# Mutations in an antibody Fv directed at a Microviridae nonstructural protein

Target, a nonstructural protein from Microviridae sp.: MQKSVYAVYDCKAQIFGNPFFALNDGVALRDFSTAATDPASTISQHPVDFSLFKIGMYDDFKGQLMPLEANINLGLASQFTQGELNVS

Starting Fv: VH: QVQLVQSGAEVKKPGASVKLSCKASGFNFTSYSISWVRQAPGQGLEWMGEIYPYDGDTNYAQKFQGRVTITADTSTSTAYMELSSLRSEDTAVYYCARVSVLFNDDGRLTYAKVLTSWGQGTLVTVSS VL: DIQMTQSPSSLSASVGDKVTITCHASQGISNQLAWYQQKPGKAPKPLIYANSFLFSGVPSRFSGGGSGADYTLTISSLQPEDFATYYCQQSYDYPWTFGQGTKVEIK

A model of the two together, with the target as the first chain:
């Protein structure tokens, strides 16, 4: 099976965080948006500094990492925090 | 403060269904998945499934597939879990819990998911 | 499904003792492991996430270790309020699974 590989880029430190797997881009974006709104998560404190990237695929049958031709920017954390109201 | 308040205890006969509620406050309900976890008397914890309220996407443990239905009403910030065809083995405390996704900043952002806020639990007793 | 096996099932220890609980996963889980504390009649409380990070408000006597498929929870100096049942839980793959629990009794 192939798994998609993601990492969060910190534009201030100019470094990617540790890679992680998700089933697909939708799940990765869902997790990223959850973290962007959670005060306990680092990325919610400075959401203009963090972007989610898709960086490759992993074939768990062959044990092979397959980088993309270029990393794909899936979105900035601040895109998921604007306009939301918490009614409690 | 983040809070999950669950409905009251239920007593059911075998073969019946039960629908439990979990009302959320203190956070954006659509932004966090809600898991359901049960614990039979004197036993360990068992994950049943979860829902992402934004789009209603669900994931169930195979053991409960076909008997469990998890739903969410975003207008009332309430998650529900319905378990059908009840058996005596379903006697347990049922918890709802909020799924947090964290990226820590200990030199490198590290992805993690954790059940951070739990409801008080709802006892469901199934007896003949 | 990823099976999580805790050891021991129970233990008794004195105040001030070092306590170590182990958790074995049936496959590698890439540090996607949390530890919970549960006291009788209460919901579980998170202690540690991503194996080694303490959750806010958790005393520094708690620590997580290990990697791959084998993980530990350590209490460096056991306190009276630490009597509880402890659970490990993997979040690497669905369904999420818990260890069977370790009951720590103060003696």
């Amino acid at each position: 099976m192939q798994k998609s590989v993601y990492a969060v880029y910190d534009c201030k430190a100019q470094i990617f965080g540790n890679p992680f797997f998700a089933l697909n881009d939708g799940v990765a974006l869902r997790d990223f948006s959850t973290a962007a709104t959670d005060p306990a998560s680092t990325i919610s404190q400075h959401p203009v500094d963090f972007s989610l990237f898709k960086i490759g695929m992993y074939d768990d049958f062959k044990g092979q990492l397959m980088p993309l031709e270029a990393n794909i920017n899936l979105g900035l954390a601040s895109q998921f925090t604007q306009g939301e109201l918490n009614v409690s | 403060q983040v809070q999950l308040v669950q409905s009251g205890a239920e007593v059911k006969k075998p073969g019946a269904s039960v629908k439990l509620s979990c009302k959320a406050s203190g956070f954006n309900f659509t932004s966090y998945s809600i898991s359901w976890v049960r614990q039979a008397p004197g036993q360990g914890l068992e994950w049943m499934g979860e829902i992402y309220p934004y789009d209603g996407d669900t994931n169930y443990a195979q053991k409960f597939q076909g008997r469990v239905t998890i739903t969410a009403d975003t207008s009332t910030s309430t998650a529900y879990m319905e378990l059908s065809s009840l058996r005596s083995e379903d006697t347990a405390v049922y918890y709802c819990a909020r799924v947090s996704v964290l990226f820590n900043d200990d030199g490198r952002l590290t992805y993690a998911k954790v059940l951070t806020s739990w409801g008080q639990g709802t006892l469901v007793t199934v007896s003949s | 499904d990823i099976q999580m096996t805790q050891s021991p099932s129970s233990l008794s220890a004195s105040v001030g003792d070092k306590v170590t609980i182990t958790c074995h996963a049936s496959q590698g889980i890439s540090n996607q492991l949390a530890w919970y504390q549960q006291k009788p009649g209460k919901a579980p409380k998170p202690l540690i996430y991503a194996n080694s990070f303490l959750f806010s408000g958790v005393p520094s006597r708690f620590s997580g270790g290990g990697s791959g498929a084998d993980y530990t929870l350590t209490i460096s100096s056991l306190q009276p309020e630490d009597f509880a049942t402890y659970y490990c839980q993997q979040s690497y793959d669905y369904p999420w699974t818990f260890g069977q629990g370790t009951k720590v009794e103060i003696k």

In the starting model, VH CDR-H3 lay across a hydrophobic patch formed by target residues Val8, Phe20, Ile43 and Phe50. Beside it, target residues Arg30, Asp31 and Asp38 formed salt bridges with VH Asp57, VH Lys113 and VH Arg98, respectively. All structures and binding effects reported here came from computation, not experiment. Numbering is sequential along each chain. Binder residues are marked VH or VL, and unmarked residues belong to the target.

## 1. VH V101A+Y111H

In CDR-H3, VH Val101 packed against Asp31, Thr34 and Ala35, while VH Tyr111 touched Phe20 and hydrogen-bonded to Asp31. Compared with the starting design, the mutant showed essentially no change in predicted affinity and was not kept. VH Ala101 still touched Asp31 and Thr34, and VH His111 retained the Phe20 contact and the hydrogen bond, suggesting that a smaller polar ring could serve here.

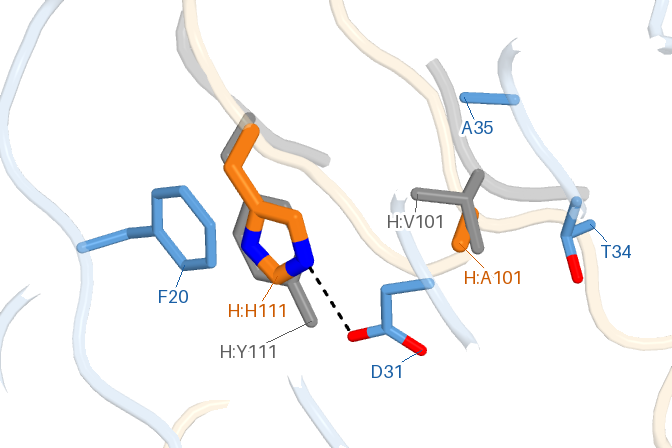
VH V101A+Y111H near target Phe20, Asp31, Thr34 and Ala35, with old side chains gray, new ones orange and target residues blue. These views use one predicted model apiece and draw its polar contacts as dashes; the description keeps to bonds found in a majority of the models.

## 2. VH N28D+V101M+L102T+F103Y

VH Asn28 had no stable contact, VH Val101 lay against the helix at Thr34, and VH Leu102 touched Ala40 and Ser41. VH Phe103 packed among Val8, Phe20, Ala35 and Ile43. After these mutations, predicted affinity was much lower, and no reliable complex was obtained. A hydroxyl may have been unwelcome in the nonpolar surroundings of VH Phe103, but its effect was not isolated.

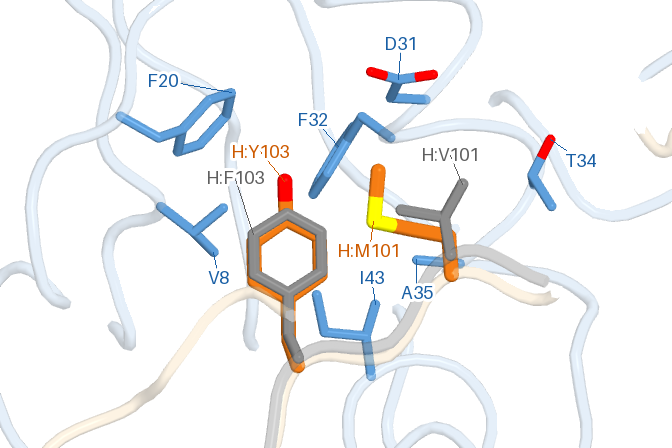
VH F103Y+V101M near target Val8, Phe20, Ala35 and Ile43.

## 3. VH S31A+D106S+R108V with VL Y92F

VH Ser31 bonded to Thr34 through its backbone, and VH Asp106 had no lasting contact. VH Arg108 touched Ile15 and Asn18 and bonded to the Phe16 backbone, while VL Tyr92 grazed Lys3 and Phe21. The computed verdict on binding was neutral, and the starting design was retained. VH Ala31 preserved the backbone bond, which needs no particular side chain. VH Val108 rested on Gly17 and Asn18, and VL Phe92 on Phe21, perhaps offsetting the lost arginine contacts.

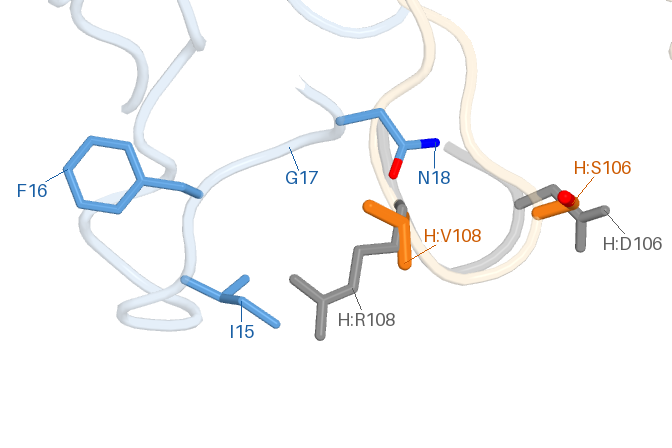
VH R108V+D106S near target Ile15, Phe16, Gly17 and Asn18.

## 4. VH G26I+L102G+L109Y+K113Y

VH Gly26 made no persistent contact, VH Leu102 touched Ala40 and Ser41, VH Leu109 packed on Val8, Thr42 and Phe50, and VH Lys113 paired with Asp31. Together, the changes sharply decreased predicted affinity and left the binding orientation uncertain. Crowding at VH 109, lost packing at VH 102 or removal of the positive charge could each have contributed.

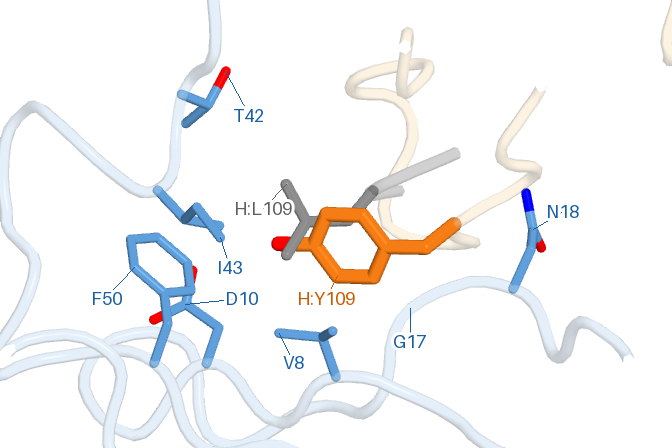
VH L109Y, superposed on the earlier design's pose, near target Val8, Asn18, Thr42 and Phe50.

## 5. VH D105Y

VH Asp105, in CDR-H3, only brushed Thr42. Following D105Y, the Fv was predicted to bind more tightly and became the best design so far. VH Tyr105 hydrogen-bonded to Asp10 and packed against Thr42, which VH Leu109 ceased to touch. The ring probably carried its hydroxyl within reach of the target carboxylate, a group that the original aspartate would tend to repel.

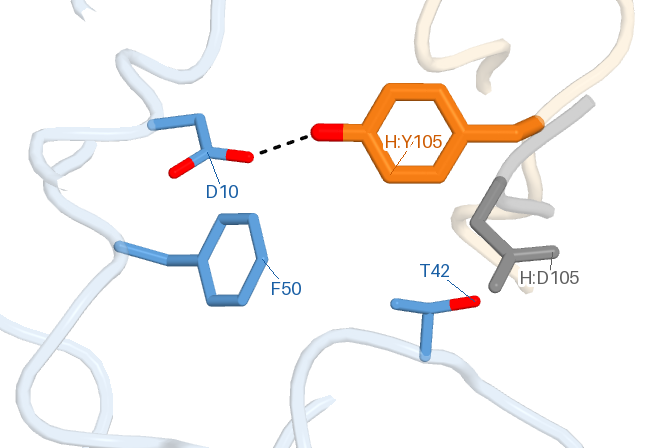
VH D105Y near target Asp10, Thr42 and Phe50.

## 6. VL Y92W

VL Tyr92, in CDR-L3, rested on Phe21. With Y92W in place, the binder roughly matched the best design so far in predicted binding, and the mutation was set aside. Tryptophan made the same contact, so the larger ring apparently added little in this background.

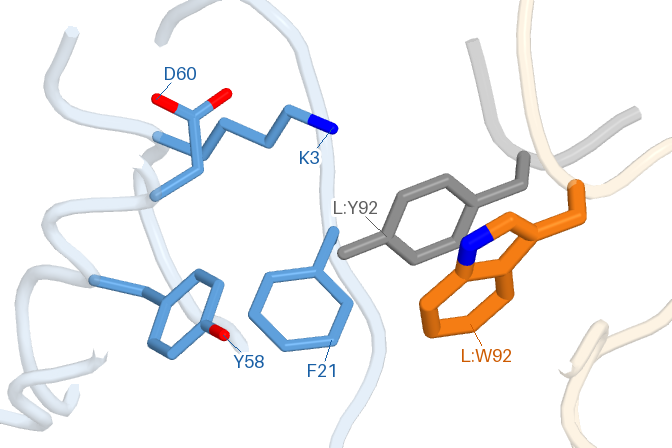
VL Y92W near target Lys3, Phe21, Tyr58 and Asp60.

## 7. VH Y52N+N104D+L109A with VL Y94K

VH Tyr52 packed against Arg30, and VH Asn104 hydrogen-bonded to Thr42 and the Ala40 backbone. VH Leu109 covered Val8 and Phe50, whereas VL Tyr94 had no stable partner. Compared with the best design so far, the mutant showed a large loss of predicted affinity and could not be placed reliably on the target. Aspartate lacks asparagine's side-chain hydrogen-bond donor, and alanine covers less nonpolar surface than leucine, so several losses may have combined.

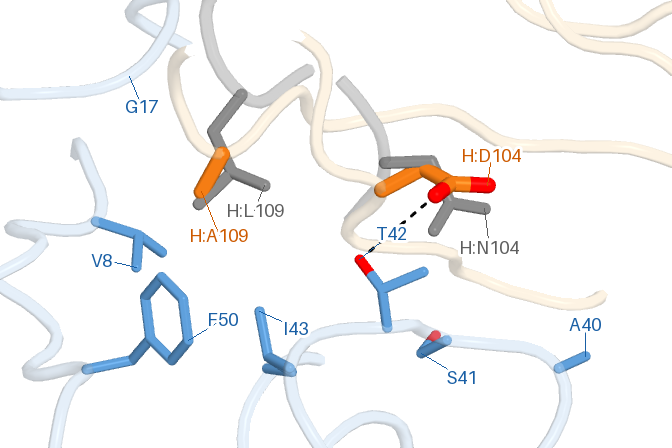
VH L109A+N104D near target Val8, Ala40, Thr42 and Phe50.

## 8. VH Y32Q+D57E+Y111H with VL Y92T

VH Tyr32 touched Thr34 and Asp38, VH Asp57 paired with Arg30, VH Tyr111 engaged Phe20 and Asp31, and VL Tyr92 lay on Phe21. After these mutations, computed affinity was far lower. VH Glu57 kept the salt bridge, and VH His111 behaved as in mutant 1. However, VH Gln32 lost Asp38, VL Thr92 lost Phe21, and VH Arg108 no longer bonded to Phe16. Removing the rings at VH 32 and VL 92 was a plausible cause.

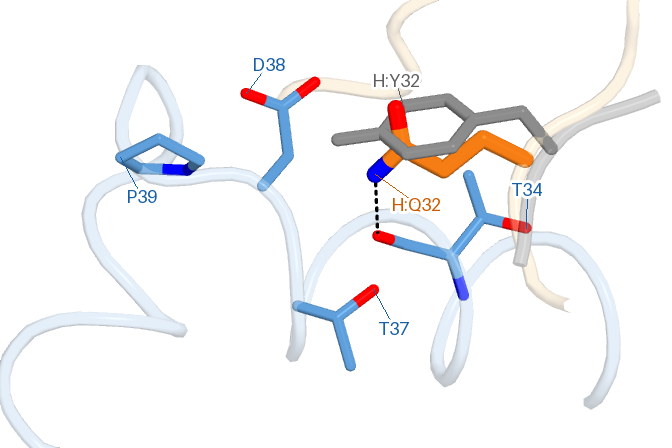
VH Y32Q near target Thr34, Thr37, Asp38 and Pro39.

## 9. VH T30F+Y105G+Y111E with VL Y94T

Neither VH Thr30 nor VL Tyr94 contacted the target consistently. VH Tyr105 bonded to Asp10, and VH Tyr111 to Asp31. The predicted effect on binding was strongly unfavorable, and no dependable structure emerged. Glycine could not supply the side-chain bond to Asp10, and glutamate would put a negative charge beside Asp31, although neither explanation was tested separately.

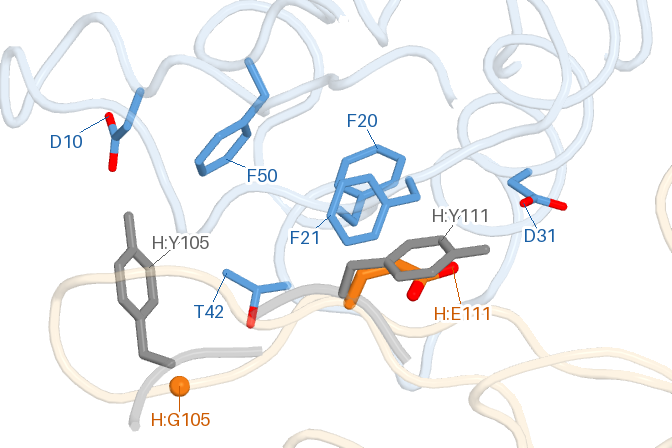
VH Y111E+Y105G near target Asp10, Phe20, Asp31 and Thr42.

## 10. VH N28T+S31A+R108K with VL Y92W

In CDR-H1, VH Asn28 grazed Glu84 and VH Ser31 bonded to Thr34. VH Arg108 engaged Ile15 and the Phe16 backbone, and VL Tyr92 touched Phe21. The combination increased predicted affinity, and all four mutations were carried forward.

VH Thr28 packed on Gln82 and Gly83, while VH Ala31 kept its backbone bond and added contacts with Thr37 and Gln82. Gln82 also gained hydrogen bonds with VH Thr30 and VH Tyr52 and packing from VH Tyr54. VH Lys108 touched Asn18, and VL Trp92 added a backbone bond to Lys3. Small CDR-H1 side chains may have let the target's C-terminal loop settle against the antibody, but no single mutation could be credited.

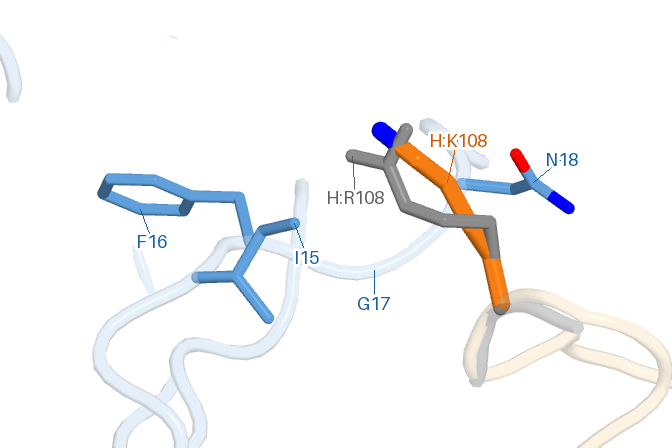
VH R108K near target Ile15, Phe16, Gly17 and Asn18.

## 11. VL F55Q+Y94E

VL Phe55 in CDR-L2 and VL Tyr94 in CDR-L3 both lacked stable target contacts. Following the two mutations, the Fv was predicted to bind more tightly and became the best design so far. Neither new residue engaged the target. Elsewhere, VH Leu102 gained packing on Asp38, and VL Asp93 came near the like-charged Asp60. These contacts did not clearly explain the gain.

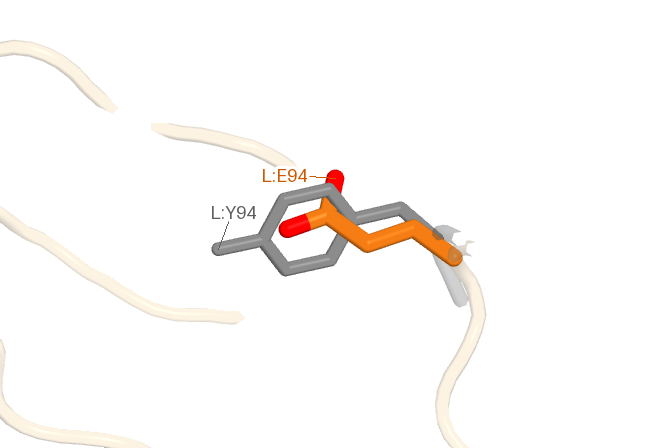
VL Y94E, with no target residue close enough to be drawn.

## 12. VH Y105W+K113R

VH Tyr105 bonded to Asp10 and packed on Thr42, while VH Lys113 paired with Asp31. With both mutations in place, the binder fell far below the best design so far in predicted affinity. VH Trp105 lost Asp10 and only skimmed Thr42, and VH Arg113 found no stable partner. The salt bridge from VH Asp57 to Arg30 also disappeared. Preserving aromatic character and charge apparently did not preserve the required geometry.

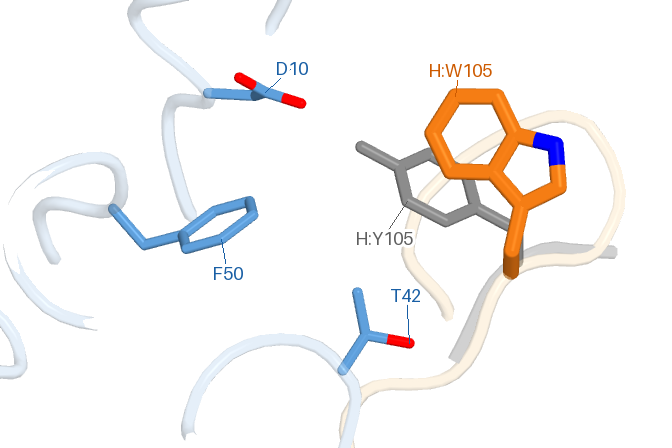
VH Y105W near target Asp10, Thr42 and Phe50.

## 13. VH T30Q+Y105W

VH Thr30 hydrogen-bonded to Gln82, and VH Tyr105 to Asp10. Compared with the best design so far, this mutant showed a large loss of modelled affinity. Both bonds were gone, as was that from VH Asn104 to Ala40, and VH Gln30 merely brushed Gln82 and Asn86. Although Y105W was never tested alone, its two appearances suggested that an indole could not replace the tyrosine hydroxyl.

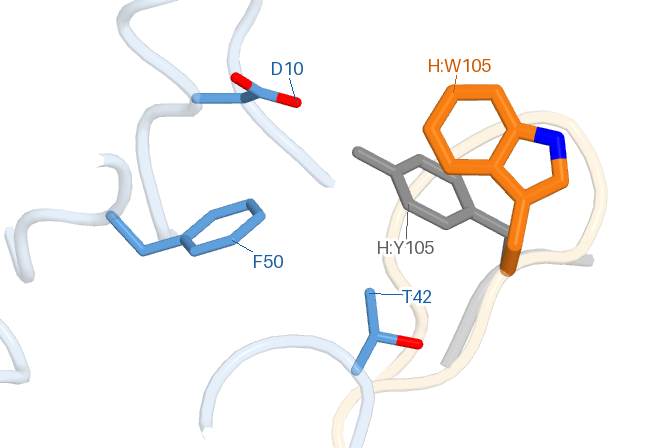
VH Y105W in mutant 13, near target Asp10, Thr42 and Phe50.

## 14. VH A31N+Y32L+V101S with VL D93E

VH Ala31 packed on Thr37 and Gln82, and VH Tyr32 touched Thr34 and hydrogen-bonded to Asp38. VH Val101 contacted Asp31, Thr34 and Ala35, and VL Asp93 paired with Lys3. After these mutations, predicted affinity was much lower. VL Glu93 kept the salt bridge, and VH Ser101 bonded to Asp31 but lost Thr34 and Ala35. VH Asn31 lost its packing, VH Leu32 lost Asp38, and the hydrogen bonds to Gln82 vanished. One new polar contact presumably could not offset the weaker fit along the helix and C-terminal loop.

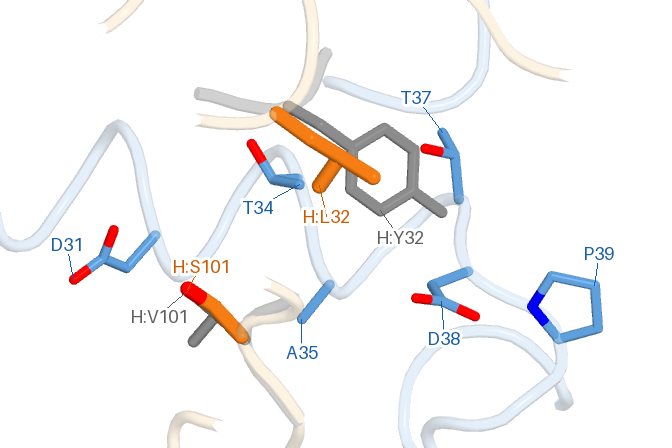
VH V101S+Y32L near target Asp31, Thr34, Ala35 and Asp38.

## 15. VH T28Y+Y32M+D57E+L102R

VH Thr28 touched Gln82 and Gly83, VH Tyr32 bonded to Asp38, VH Asp57 paired with Arg30, and VH Leu102 packed on Asp38, Ala40 and Ser41. The computed verdict on binding was strongly unfavorable. VH Arg102 added a salt bridge to Asp38, but VH Met32 lacked the hydrogen bond and VH Glu57 lost Arg30. VH Tyr28 touched Glu84 and Leu85 instead, and the hydrogen bonds to Gln82 were again lost, possibly because the bulky ring displaced that loop.

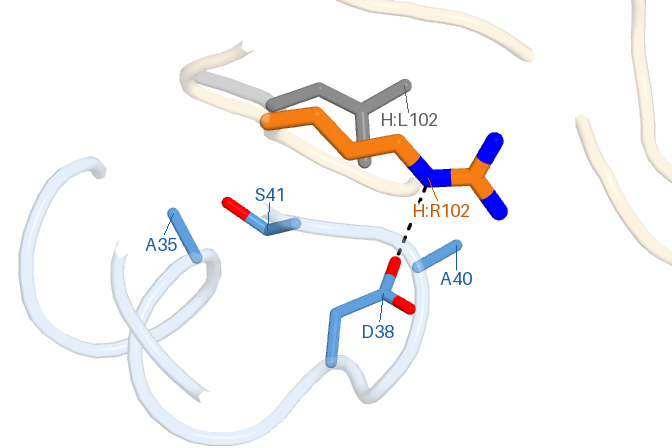
VH L102R near target Ala35, Asp38, Ala40 and Ser41.

## 16. VL Q27N

VL Gln27, in CDR-L1, had no persistent target contact. Q27N did not appreciably alter predicted affinity and was not adopted. VL Asn27 only grazed Asp60, as might be expected at the periphery. A salt bridge appeared between VH Glu50 and Arg30 without evident benefit.

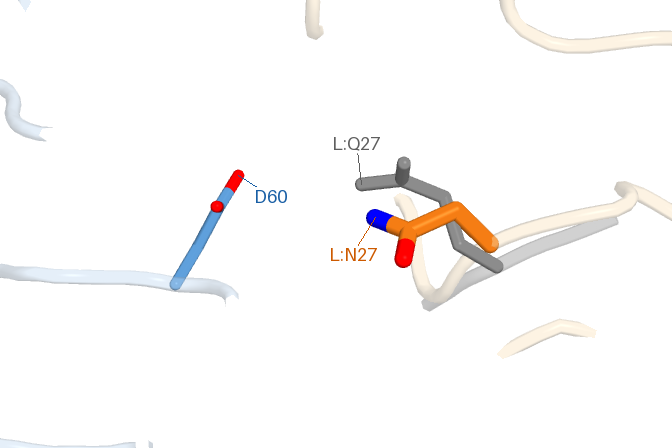
VL Q27N near target Asp60.

## 17. VH Y32F+Y52M+R98K+L102F

VH Tyr32, VH Arg98 and VH Leu102 converged on Asp38 through a hydrogen bond, a salt bridge and packing, respectively. VH Tyr52 touched Arg30 and bonded to Gln82. Following these mutations, the Fv was predicted to bind far less tightly. Its orientation shifted, and none of the new residues engaged Asp38. VH Met52 kept Arg30 but lost Gln82. The tyrosine hydroxyls and arginine's reach probably mattered, although their contributions were not separated.

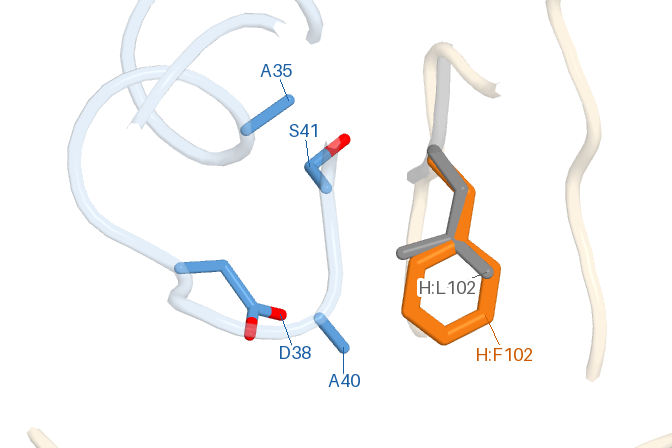
VH L102F near target Ala35, Asp38, Ala40 and Ser41.

## The best design and the target's preferences

Mutant 11 was the best overall, with far stronger predicted binding than the starting Fv. It combined VH N28T+S31A+D105Y+R108K with VL F55Q+Y92W+Y94E.

Final Fv: VH: QVQLVQSGAEVKKPGASVKLSCKASGFTFTAYSISWVRQAPGQGLEWMGEIYPYDGDTNYAQKFQGRVTITADTSTSTAYMELSSLRSEDTAVYYCARVSVLFNYDGKLTYAKVLTSWGQGTLVTVSS VL: DIQMTQSPSSLSASVGDKVTITCHASQGISNQLAWYQQKPGKAPKPLIYANSFLQSGVPSRFSGGGSGADYTLTISSLQPEDFATYYCQQSWDEPWTFGQGTKVEIK

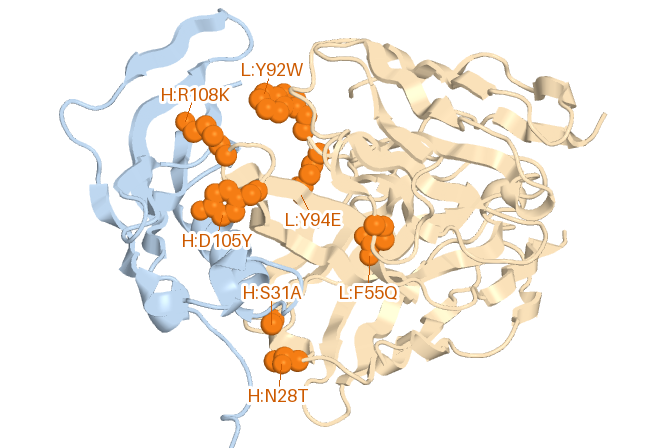
The final complex, with the target pale blue, the binder pale orange and side chains that differ from the start shown as orange spheres.

The predictions favored a nonpolar CDR-H3 core surrounded by well-placed polar groups. VH Phe103 and VH Leu109 covered the patch around Val8 and Phe20, and VH Asn104 held the segment from Ala40 to Thr42. The target's acidic residues were best met by donors of suitable reach: VH Tyr105 for Asp10, VH Tyr111 and VH Lys113 for Asp31, and VH Tyr32 and VH Arg98 for Asp38. Its basic Arg30 and Lys3 paired with VH Asp57 and VL Asp93. Small residues at VH 28, 30 and 31, together with VH Tyr52, accommodated Gln82, and an aromatic ring at VL 92 suited Phe21.

The models tolerated alanine at VH 101, histidine at VH 111 and variation at VH 106, VH 108 and VL 27 in some backgrounds. They disfavored mutants that altered VH Phe103 or VH Leu109, replaced the tyrosine at VH 32 or VH 105, or enlarged the residues facing Gln82. These cautions came from combined mutations, so the only individually demonstrated gain in predicted binding was the tyrosine at VH 105.